Mutating an antibody Fv against CutA

This site on CutA, a divalent-cation tolerance protein from Nitrobacteraceae, poses a problem of mixed chemistry. Its helices place charges of both signs beside small hydrophobic patches, its strands carry aromatic and acidic side chains, and a loop exposes polar backbone. A binder has to cover the nonpolar surface without leaving buried polar groups unpaired.

Target: MDQGEACVVMVTAPNKEEAERLAVATLEARLAACVQIQAITSHYWWDGKITSDAEQLLLFKTLPTKFAALRDLITSLHSYDTPEIIQLPVTAGAEKYLGWIRRETGA

Starting design: VH: QVQLVQSGAEVKKPGASVKVSCKGSGYTFTVILIHWVRQAPGQRLEWIGEIFYSVGLAKYNQKFKGRVTLTVDISASTAYMELSSLRSEDTAVYYCARNLGGDARVLGIWGQGTLVTVSS VL: DVVMTQSPLSLPVTPGEPASISCRSSQSLQKPRGKIYLNWYLQKPGQSPQLLIYGASNRFSGVPDRFSGSGSGTDFTLKISRVEAEDVGVYYCMQTNYDLATFGQGTKVEIK

Structure prediction before any mutation:
Amino acid sequence: MDQGEACVVMVTAPNKEEAERLAVATLEARLAACVQIQAITSHYWWDGKITSDAEQLLLFKTLPTKFAALRDLITSLHSYDTPEIIQLPVTAGAEKYLGWIRRETGA
Amino acid sequence: QVQLVQSGAEVKKPGASVKVSCKGSGYTFTVILIHWVRQAPGQRLEWIGEIFYSVGLAKYNQKFKGRVTLTVDISASTAYMELSSLRSEDTAVYYCARNLGGDARVLGIWGQGTLVTVSS
Amino acid sequence: DVVMTQSPLSLPVTPGEPASISCRSSQSLQKPRGKIYLNWYLQKPGQSPQLLIYGASNRFSGVPDRFSGSGSGTDFTLKISRVEAEDVGVYYCMQTNYDLATFGQGTKVEIK
């Protein structure tokens, strides 16, 4: 399979303004090639109750070598105390798309 | 020592513009958010806006109705606040402030302030 | 807009005695999973504001341990366990939880 390494980093944000700030900051720093944002509804336990919130899901297309810097930048701007910041490996992808990710993150 | 040094006092006429500079020194942080705050004589502190230093992305207090523009010059380690269409009620001390450490929303370091006097 | 209301607005104190300043926000600064961005500043006469407490309860580096902060939701308190002459000035609370950052009116602490 493809020898190029890529990953998707998943992050949730409380609102559209914060999601856009995170996306722009990380793209300007070349820590991601693309950031996709989607409105979601989250359900979770909080203070003994099941809570429901409207949130924004961000998908960062990037490289595993960029994760630490990406995480640190997101954490510094994020309003959550313990933000969701998780990395998913890309096990396969279209070669031109994977190549584009590498180029836009300066790999 | 991380410091912010602002430009000197200004006297302006109504309708003019003023541009206050805020030069940083002694730091190497990767995330810097520069906030601007003013204090009219005898009044509380009032937040004007903020700018994400490395990106140039700014957010403003709508009270200023587009009269304020925040910019940065990364090569000079300097942030700027320009306030146009000055009125007598814009007479105030203008401060820049920035984060110290990892959280951009905590104003840990303040400049010395710049007095702007608007008089006819 | 989130209105920050301080009480008292004037606080004459005797050196060596405790002091307490209240700050109330018109909207909760505490949301599930969210940080609390409630900060306390001291502006000494003729000086720039200086950070004392961030995140409601965290003392900033170099701030004496006689200063402490507490609170959650809409109600926050700054305490000075033993007031010293150098503590005079105007104390402000500030929130940056919401899009428009706002300050309280200030509490003038002075020696009586």

All structures and binding outcomes here come from computation, not measurement. HC and LC mark the binder's heavy and light chains, each numbered sequentially; residues without a prefix belong to the target.

1. LC R33Q replaces a CDR-L1 arginine that lies against Tyr44, Trp46 and Tyr80, hydrogen-bonds to both tyrosines, forms salt bridges with Asp53 and Glu55, and pairs its backbone with that of Asp81. As a result of the mutation, predicted affinity drops. The variant cannot be placed reliably, but loss of the positive charge beside two carboxylates is a likely cause.

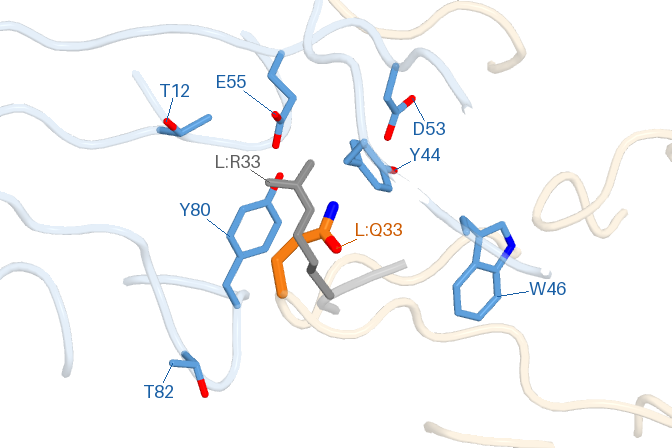
LC R33Q near Tyr44, Trp46, Asp53, Glu55 and Tyr80, with the old side chain gray, the new one orange and target residues blue. Each close-up shows one of several predicted models, with close polar atoms joined by dashes; the discussion ignores those that don't recur across predictions.

2. HC V55L lengthens a CDR-H2 side chain resting on Glu28. Under this mutation, modelled binding is essentially unaffected. Leucine meets the same residue and finds nothing new, so valine stays.

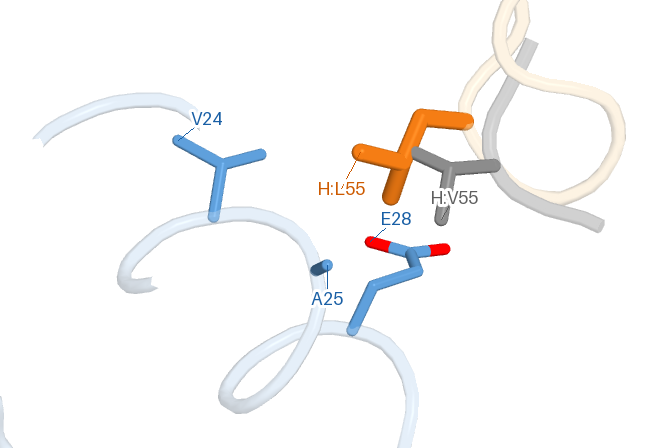
HC V55L beside Val24, Ala25 and Glu28.

3. HC K59D reverses a charge that pairs with Glu17 but also sits near Arg21. Set against the running best, the variant is predicted to be inferior. Its pose is uncertain; presumably an aspartate facing Glu17 costs more than any attraction to Arg21 returns.

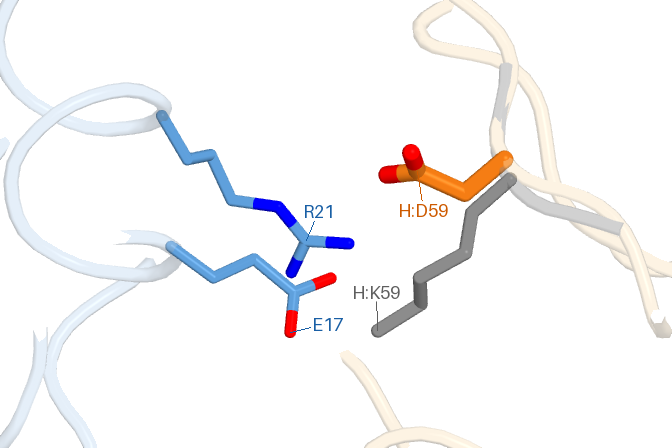
HC K59D laid onto the earlier design's pose, with Glu17 and Arg21.

4. HC G101D + HC R105G + LC Y37N changes a glycine with no stable contact, an arginine paired with Glu18 but close to Arg21, and a tyrosine hydrogen-bonded to the His78 backbone. Once these are in the sequence, expected affinity is about unchanged. None of the new residues holds a contact, though HC Leu33 now meets Arg21 and HC Ala104 meets Leu77. Gains and losses may cancel, and the starting design remains the running best.

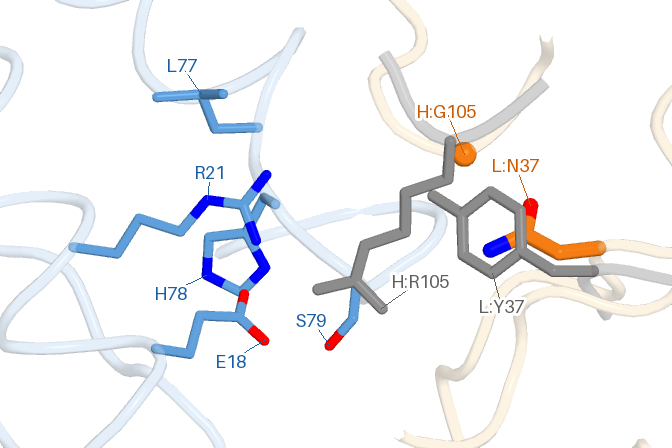
HC R105G + LC Y37N with Glu18, Arg21 and His78.

5. LC G34Y puts a ring where glycine only grazes Ser79, Tyr80 and Asp81. The computed effect is favorable for binding, and the mutation is kept. Tyrosine lies against Pro14, Ser79 and Tyr80, probably burying enough surface to outweigh the hydrogen bond that LC Arg33 loses to Tyr44.

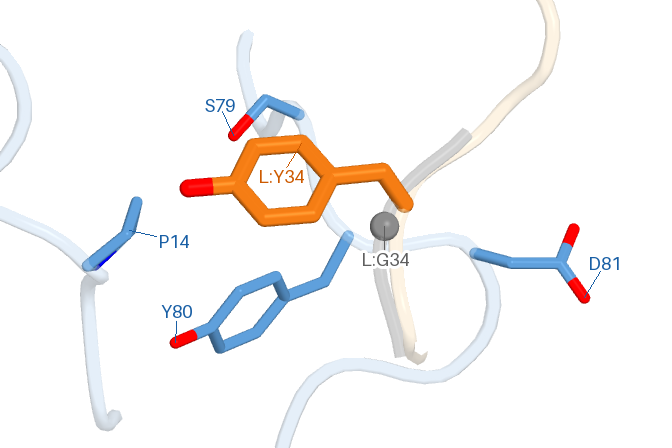
LC G34Y with Pro14, Ser79, Tyr80 and Asp81.

6. LC Y34Q + LC Y37S removes that ring and the tyrosine bonded to the His78 backbone. Grafting the pair onto the running best leaves its predicted grip much the same. Glutamine keeps only the Tyr80 contact and serine has no stable partner, but HC Leu57 reaches Val24 and HC Gly102 bonds to Ser76, which may compensate. Neither mutation is carried forward.

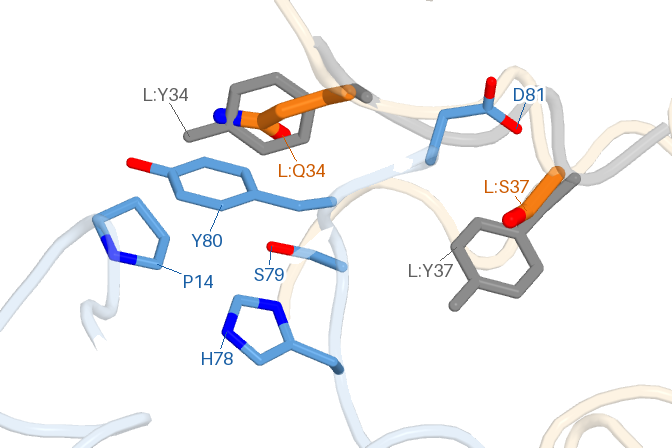
LC Y34Q + LC Y37S with Pro14, His78, Ser79 and Tyr80.

7. HC L57M + LC R33K + LC Y37R alters a leucine without a lasting contact, the arginine between the aromatic cluster and Glu55, and the tyrosine at His78. As a result, predicted affinity rises, and all three are kept. Lysine gives up Trp46 but retains Tyr44, Tyr80, Glu55 and the Asp81 backbone bond, while the new arginine preserves the His78 bond and methionine remains unengaged. Elsewhere HC Gly102 bonds to Ser76 and HC Arg105 loses Glu18. The gain cannot be assigned to one mutation.

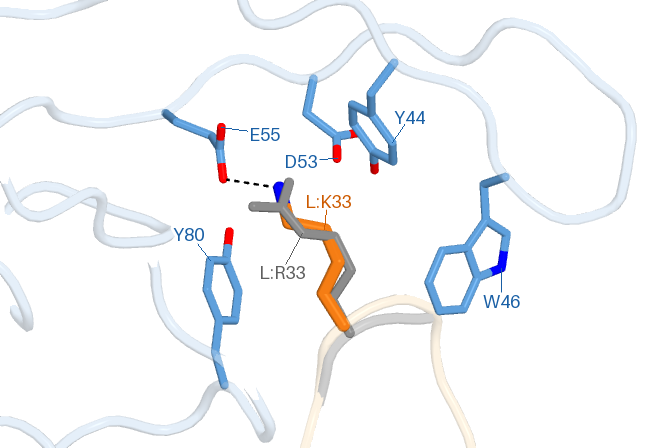
LC R33K among Tyr44, Trp46, Asp53, Glu55 and Tyr80.

8. LC T96S trims a CDR-L3 residue that has no regular partner on the target. Under this mutation, computed binding is about the same. Serine has no partner either, which probably explains the indifference, and threonine stays.

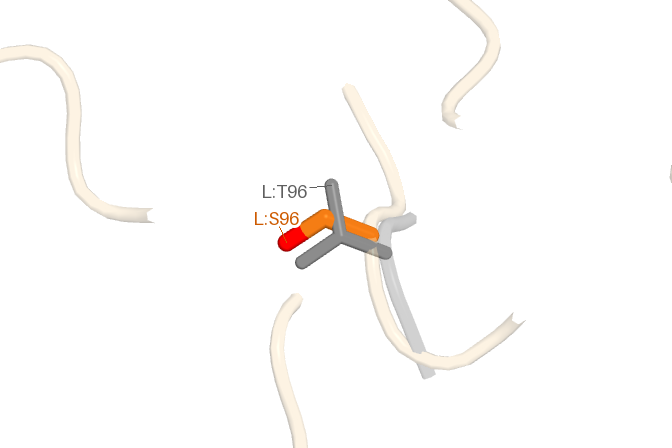
LC T96S, with no target residue near enough to draw.

9. HC F52W + LC K33T enlarges the ring on Ala25 and Leu77 and removes the lysine that contacts Glu55, Tyr44 and Tyr80. Set against the running best, the variant is predicted to be far inferior, and no trustworthy pose emerges. Crowding at the helices, loss of the salt bridge, or both could be responsible.

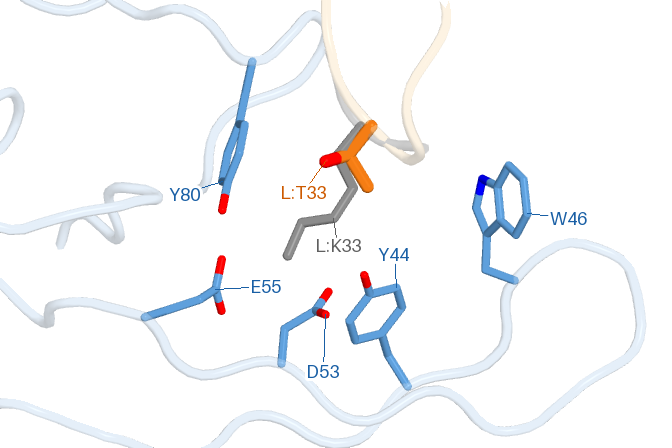
LC K33T with Tyr44, Trp46, Asp53, Glu55 and Tyr80.

10. HC V31M + LC K35G changes a valine on Leu73 and a lysine that lies along Ser79, Tyr80 and Asp81, hydrogen-bonding to the backbones of Thr75, His78 and Ser79. Once both are in place, expected affinity is much lower. The complex is too uncertain to interpret. Stripping such a well-connected lysine is the obvious suspect, though the methionine may contribute.

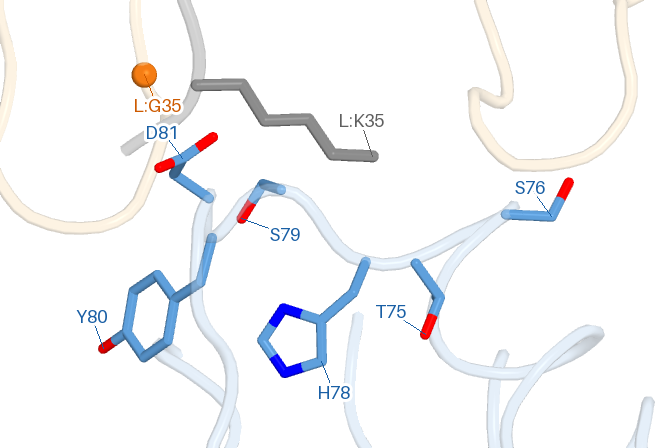
LC K35G laid onto the earlier design's pose, with Thr75, His78, Ser79, Tyr80 and Asp81.

11. LC K33R + LC Y34G + LC R37Y restores the original CDR-L1, replacing the lysine at Glu55, the ring on Pro14 and the arginine at His78. The predicted effect is unfavorable. LC Arg33 recovers Trp46, Asp53 and its bonds to both tyrosines, but LC Gly34 and LC Tyr37 merely brush the target, and hydrogen bonds to Ser76 and Thr75 disappear elsewhere. Richer contacts at one residue apparently do not repay a looser fit along the loop.

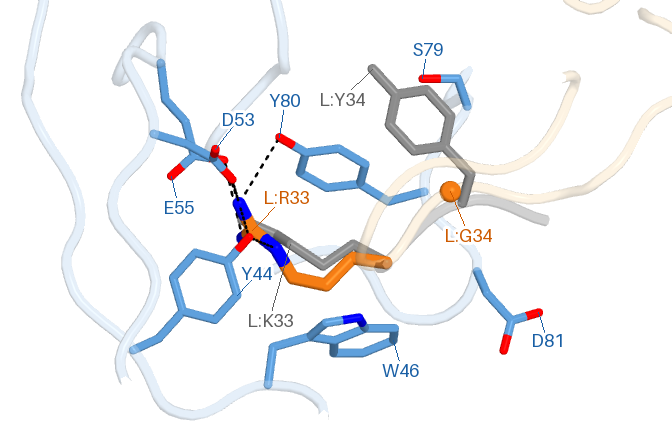
LC K33R + LC Y34G with Tyr44, Trp46, Asp53, Glu55 and Tyr80.

12. HC T30P + LC Q30L changes two residues that lack persistent target contacts. Grafting them onto the running best improves its modelled grip, and both are kept. Neither new side chain engages the target steadily in this model, so the contacts do not explain the gain.

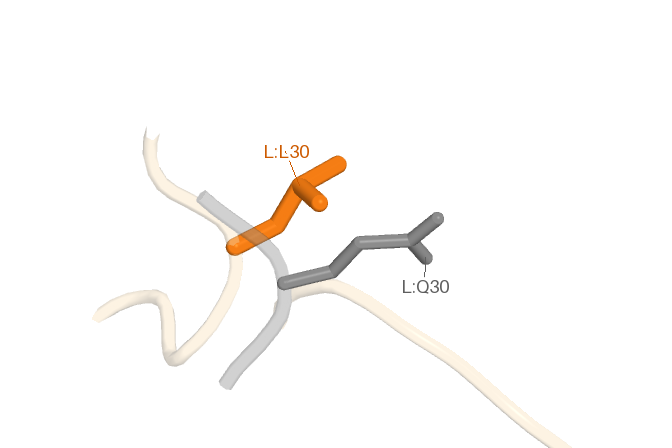
LC Q30L, with no target residue within drawing range.

13. HC L33I + LC K33R + LC Y34G alters a leucine on Leu77, the lysine at Glu55 and the tyrosine on Pro14, Ser79 and Tyr80. As a result, predicted affinity falls. Arginine again builds its larger network, but isoleucine and glycine scarcely reach the target, and HC Gly102 releases Ser76. Lost packing is a plausible cause, as in step 11.

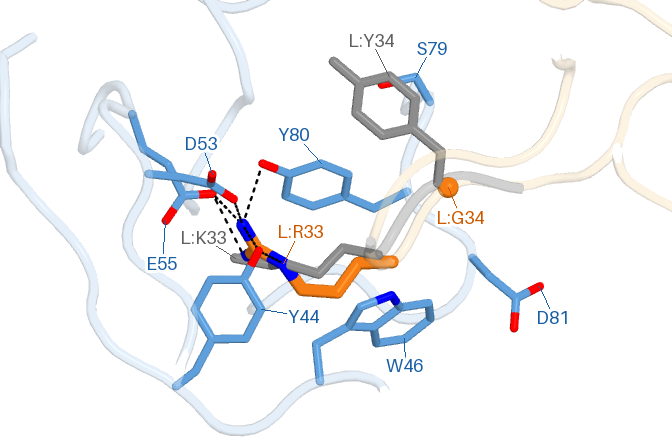
LC K33R + LC Y34G beside Trp46, Glu55, Ser79, Tyr80 and Asp81.

14. HC L33D + LC K33M puts an acid in place of the leucine on Leu77 and neutralizes the partner of Glu55. Under these mutations, modelled binding is worse. The pose shifts, with aspartate forming a salt bridge to Arg21 while HC Phe52 leaves Ala25 and HC Val55 leaves Glu28. Methionine still lies on Tyr44 and Tyr80 but cannot pair with Glu55. The new ion pair seems insufficient to cover these losses.

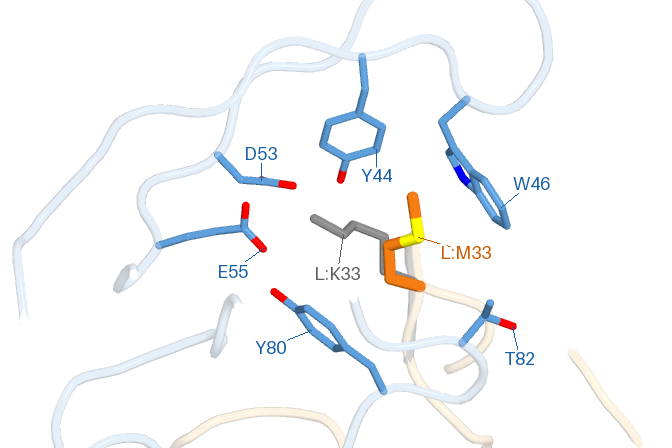
LC K33M with Tyr44, Trp46, Glu55 and Tyr80.

15. LC Y34R exchanges the ring on Pro14, Ser79 and Tyr80 for a flexible cation. Compared with the running best, its predicted binding is inferior. Arginine touches the same residues, so the contacts alone give no reason; partly burying a charge without a salt bridge may be the cost.

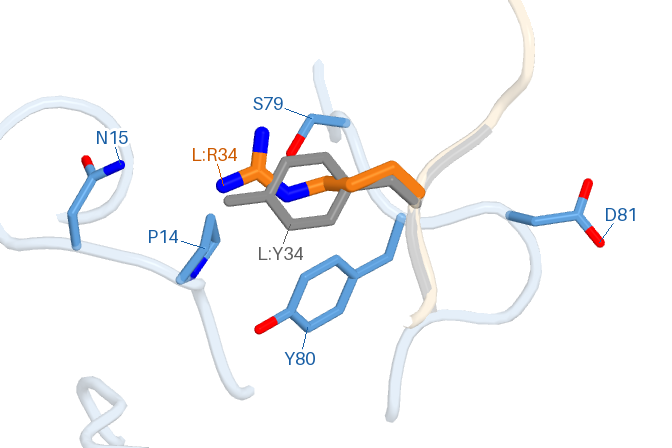
LC Y34R with Pro14, Asn15, Ser79 and Tyr80.

16. HC F52L puts a smaller, aliphatic side chain in place of a phenylalanine that by now rests only on Ala25. Once it is in the sequence, expected affinity is higher, and it is kept. Leucine reaches both Ala25 and Leu77, which suggests that its branched shape fits better between the helices.

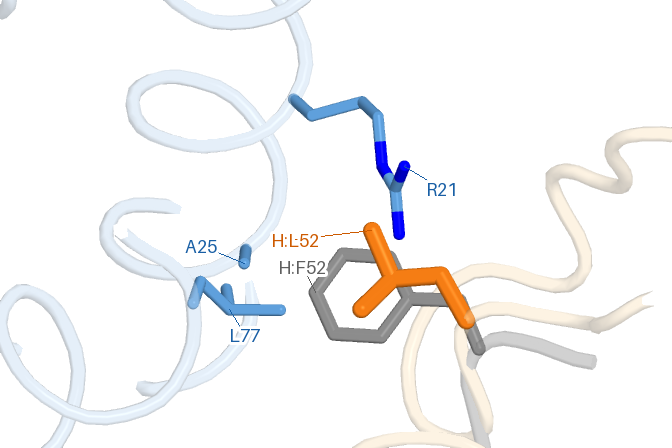
HC F52L with Arg21, Ala25 and Leu77.

The design from step 16 is the best overall and is predicted to bind far better than the start. It carries HC T30P + HC F52L + HC L57M + LC Q30L + LC R33K + LC G34Y + LC Y37R. Its interface is modelled with confidence, and here LC Leu30 joins LC Pro32 against Trp46.

Final design: VH: QVQLVQSGAEVKKPGASVKVSCKGSGYTFPVILIHWVRQAPGQRLEWIGEILYSVGMAKYNQKFKGRVTLTVDISASTAYMELSSLRSEDTAVYYCARNLGGDARVLGIWGQGTLVTVSS VL: DVVMTQSPLSLPVTPGEPASISCRSSQSLLKPKYKIRLNWYLQKPGQSPQLLIYGASNRFSGVPDRFSGSGSGTDFTLKISRVEAEDVGVYYCMQTNYDLATFGQGTKVEIK

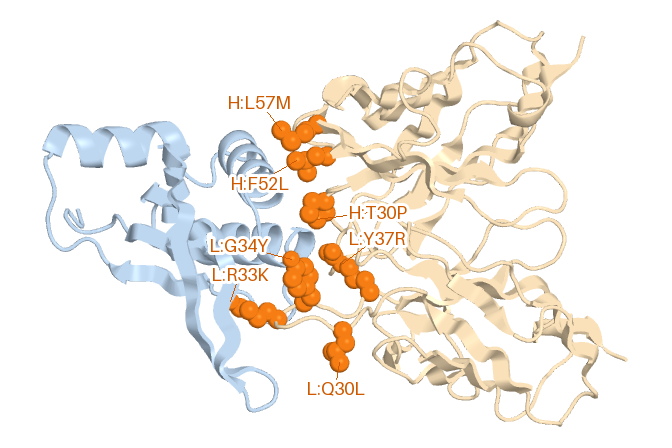
The final complex, with the target pale blue, the binder pale orange and side chains that differ from the start as orange spheres.

The predictions favor a binder whose CDR-L1 follows the target closely from His78 to Asp81. LC position 33 does best with a cation that lies against Tyr44 and Tyr80 and reaches Glu55; lysine suffices, despite arginine's richer contacts. At LC position 34 they prefer an uncharged side chain able to pack on Tyr80: tyrosine beats glycine and arginine, and glutamine is tolerated in one combination. LC Lys35 and LC Arg37 donate hydrogen bonds to the target backbone, although the bond from LC position 37 appears dispensable when other contacts form.

On the helices, the models favor medium-sized aliphatic residues, with HC Leu52 on Ala25 and Leu77 and HC Leu33 on Leu77. Around them, HC Glu50 pairs with Arg21 and the CDR-H3 backbone bonds to Ser76. The predictions argue against neutralizing LC position 33 or placing an acid at HC position 59. They also caution, from combined mutations only, against glycine at LC position 35, tryptophan at HC position 52 and aspartate at HC position 33.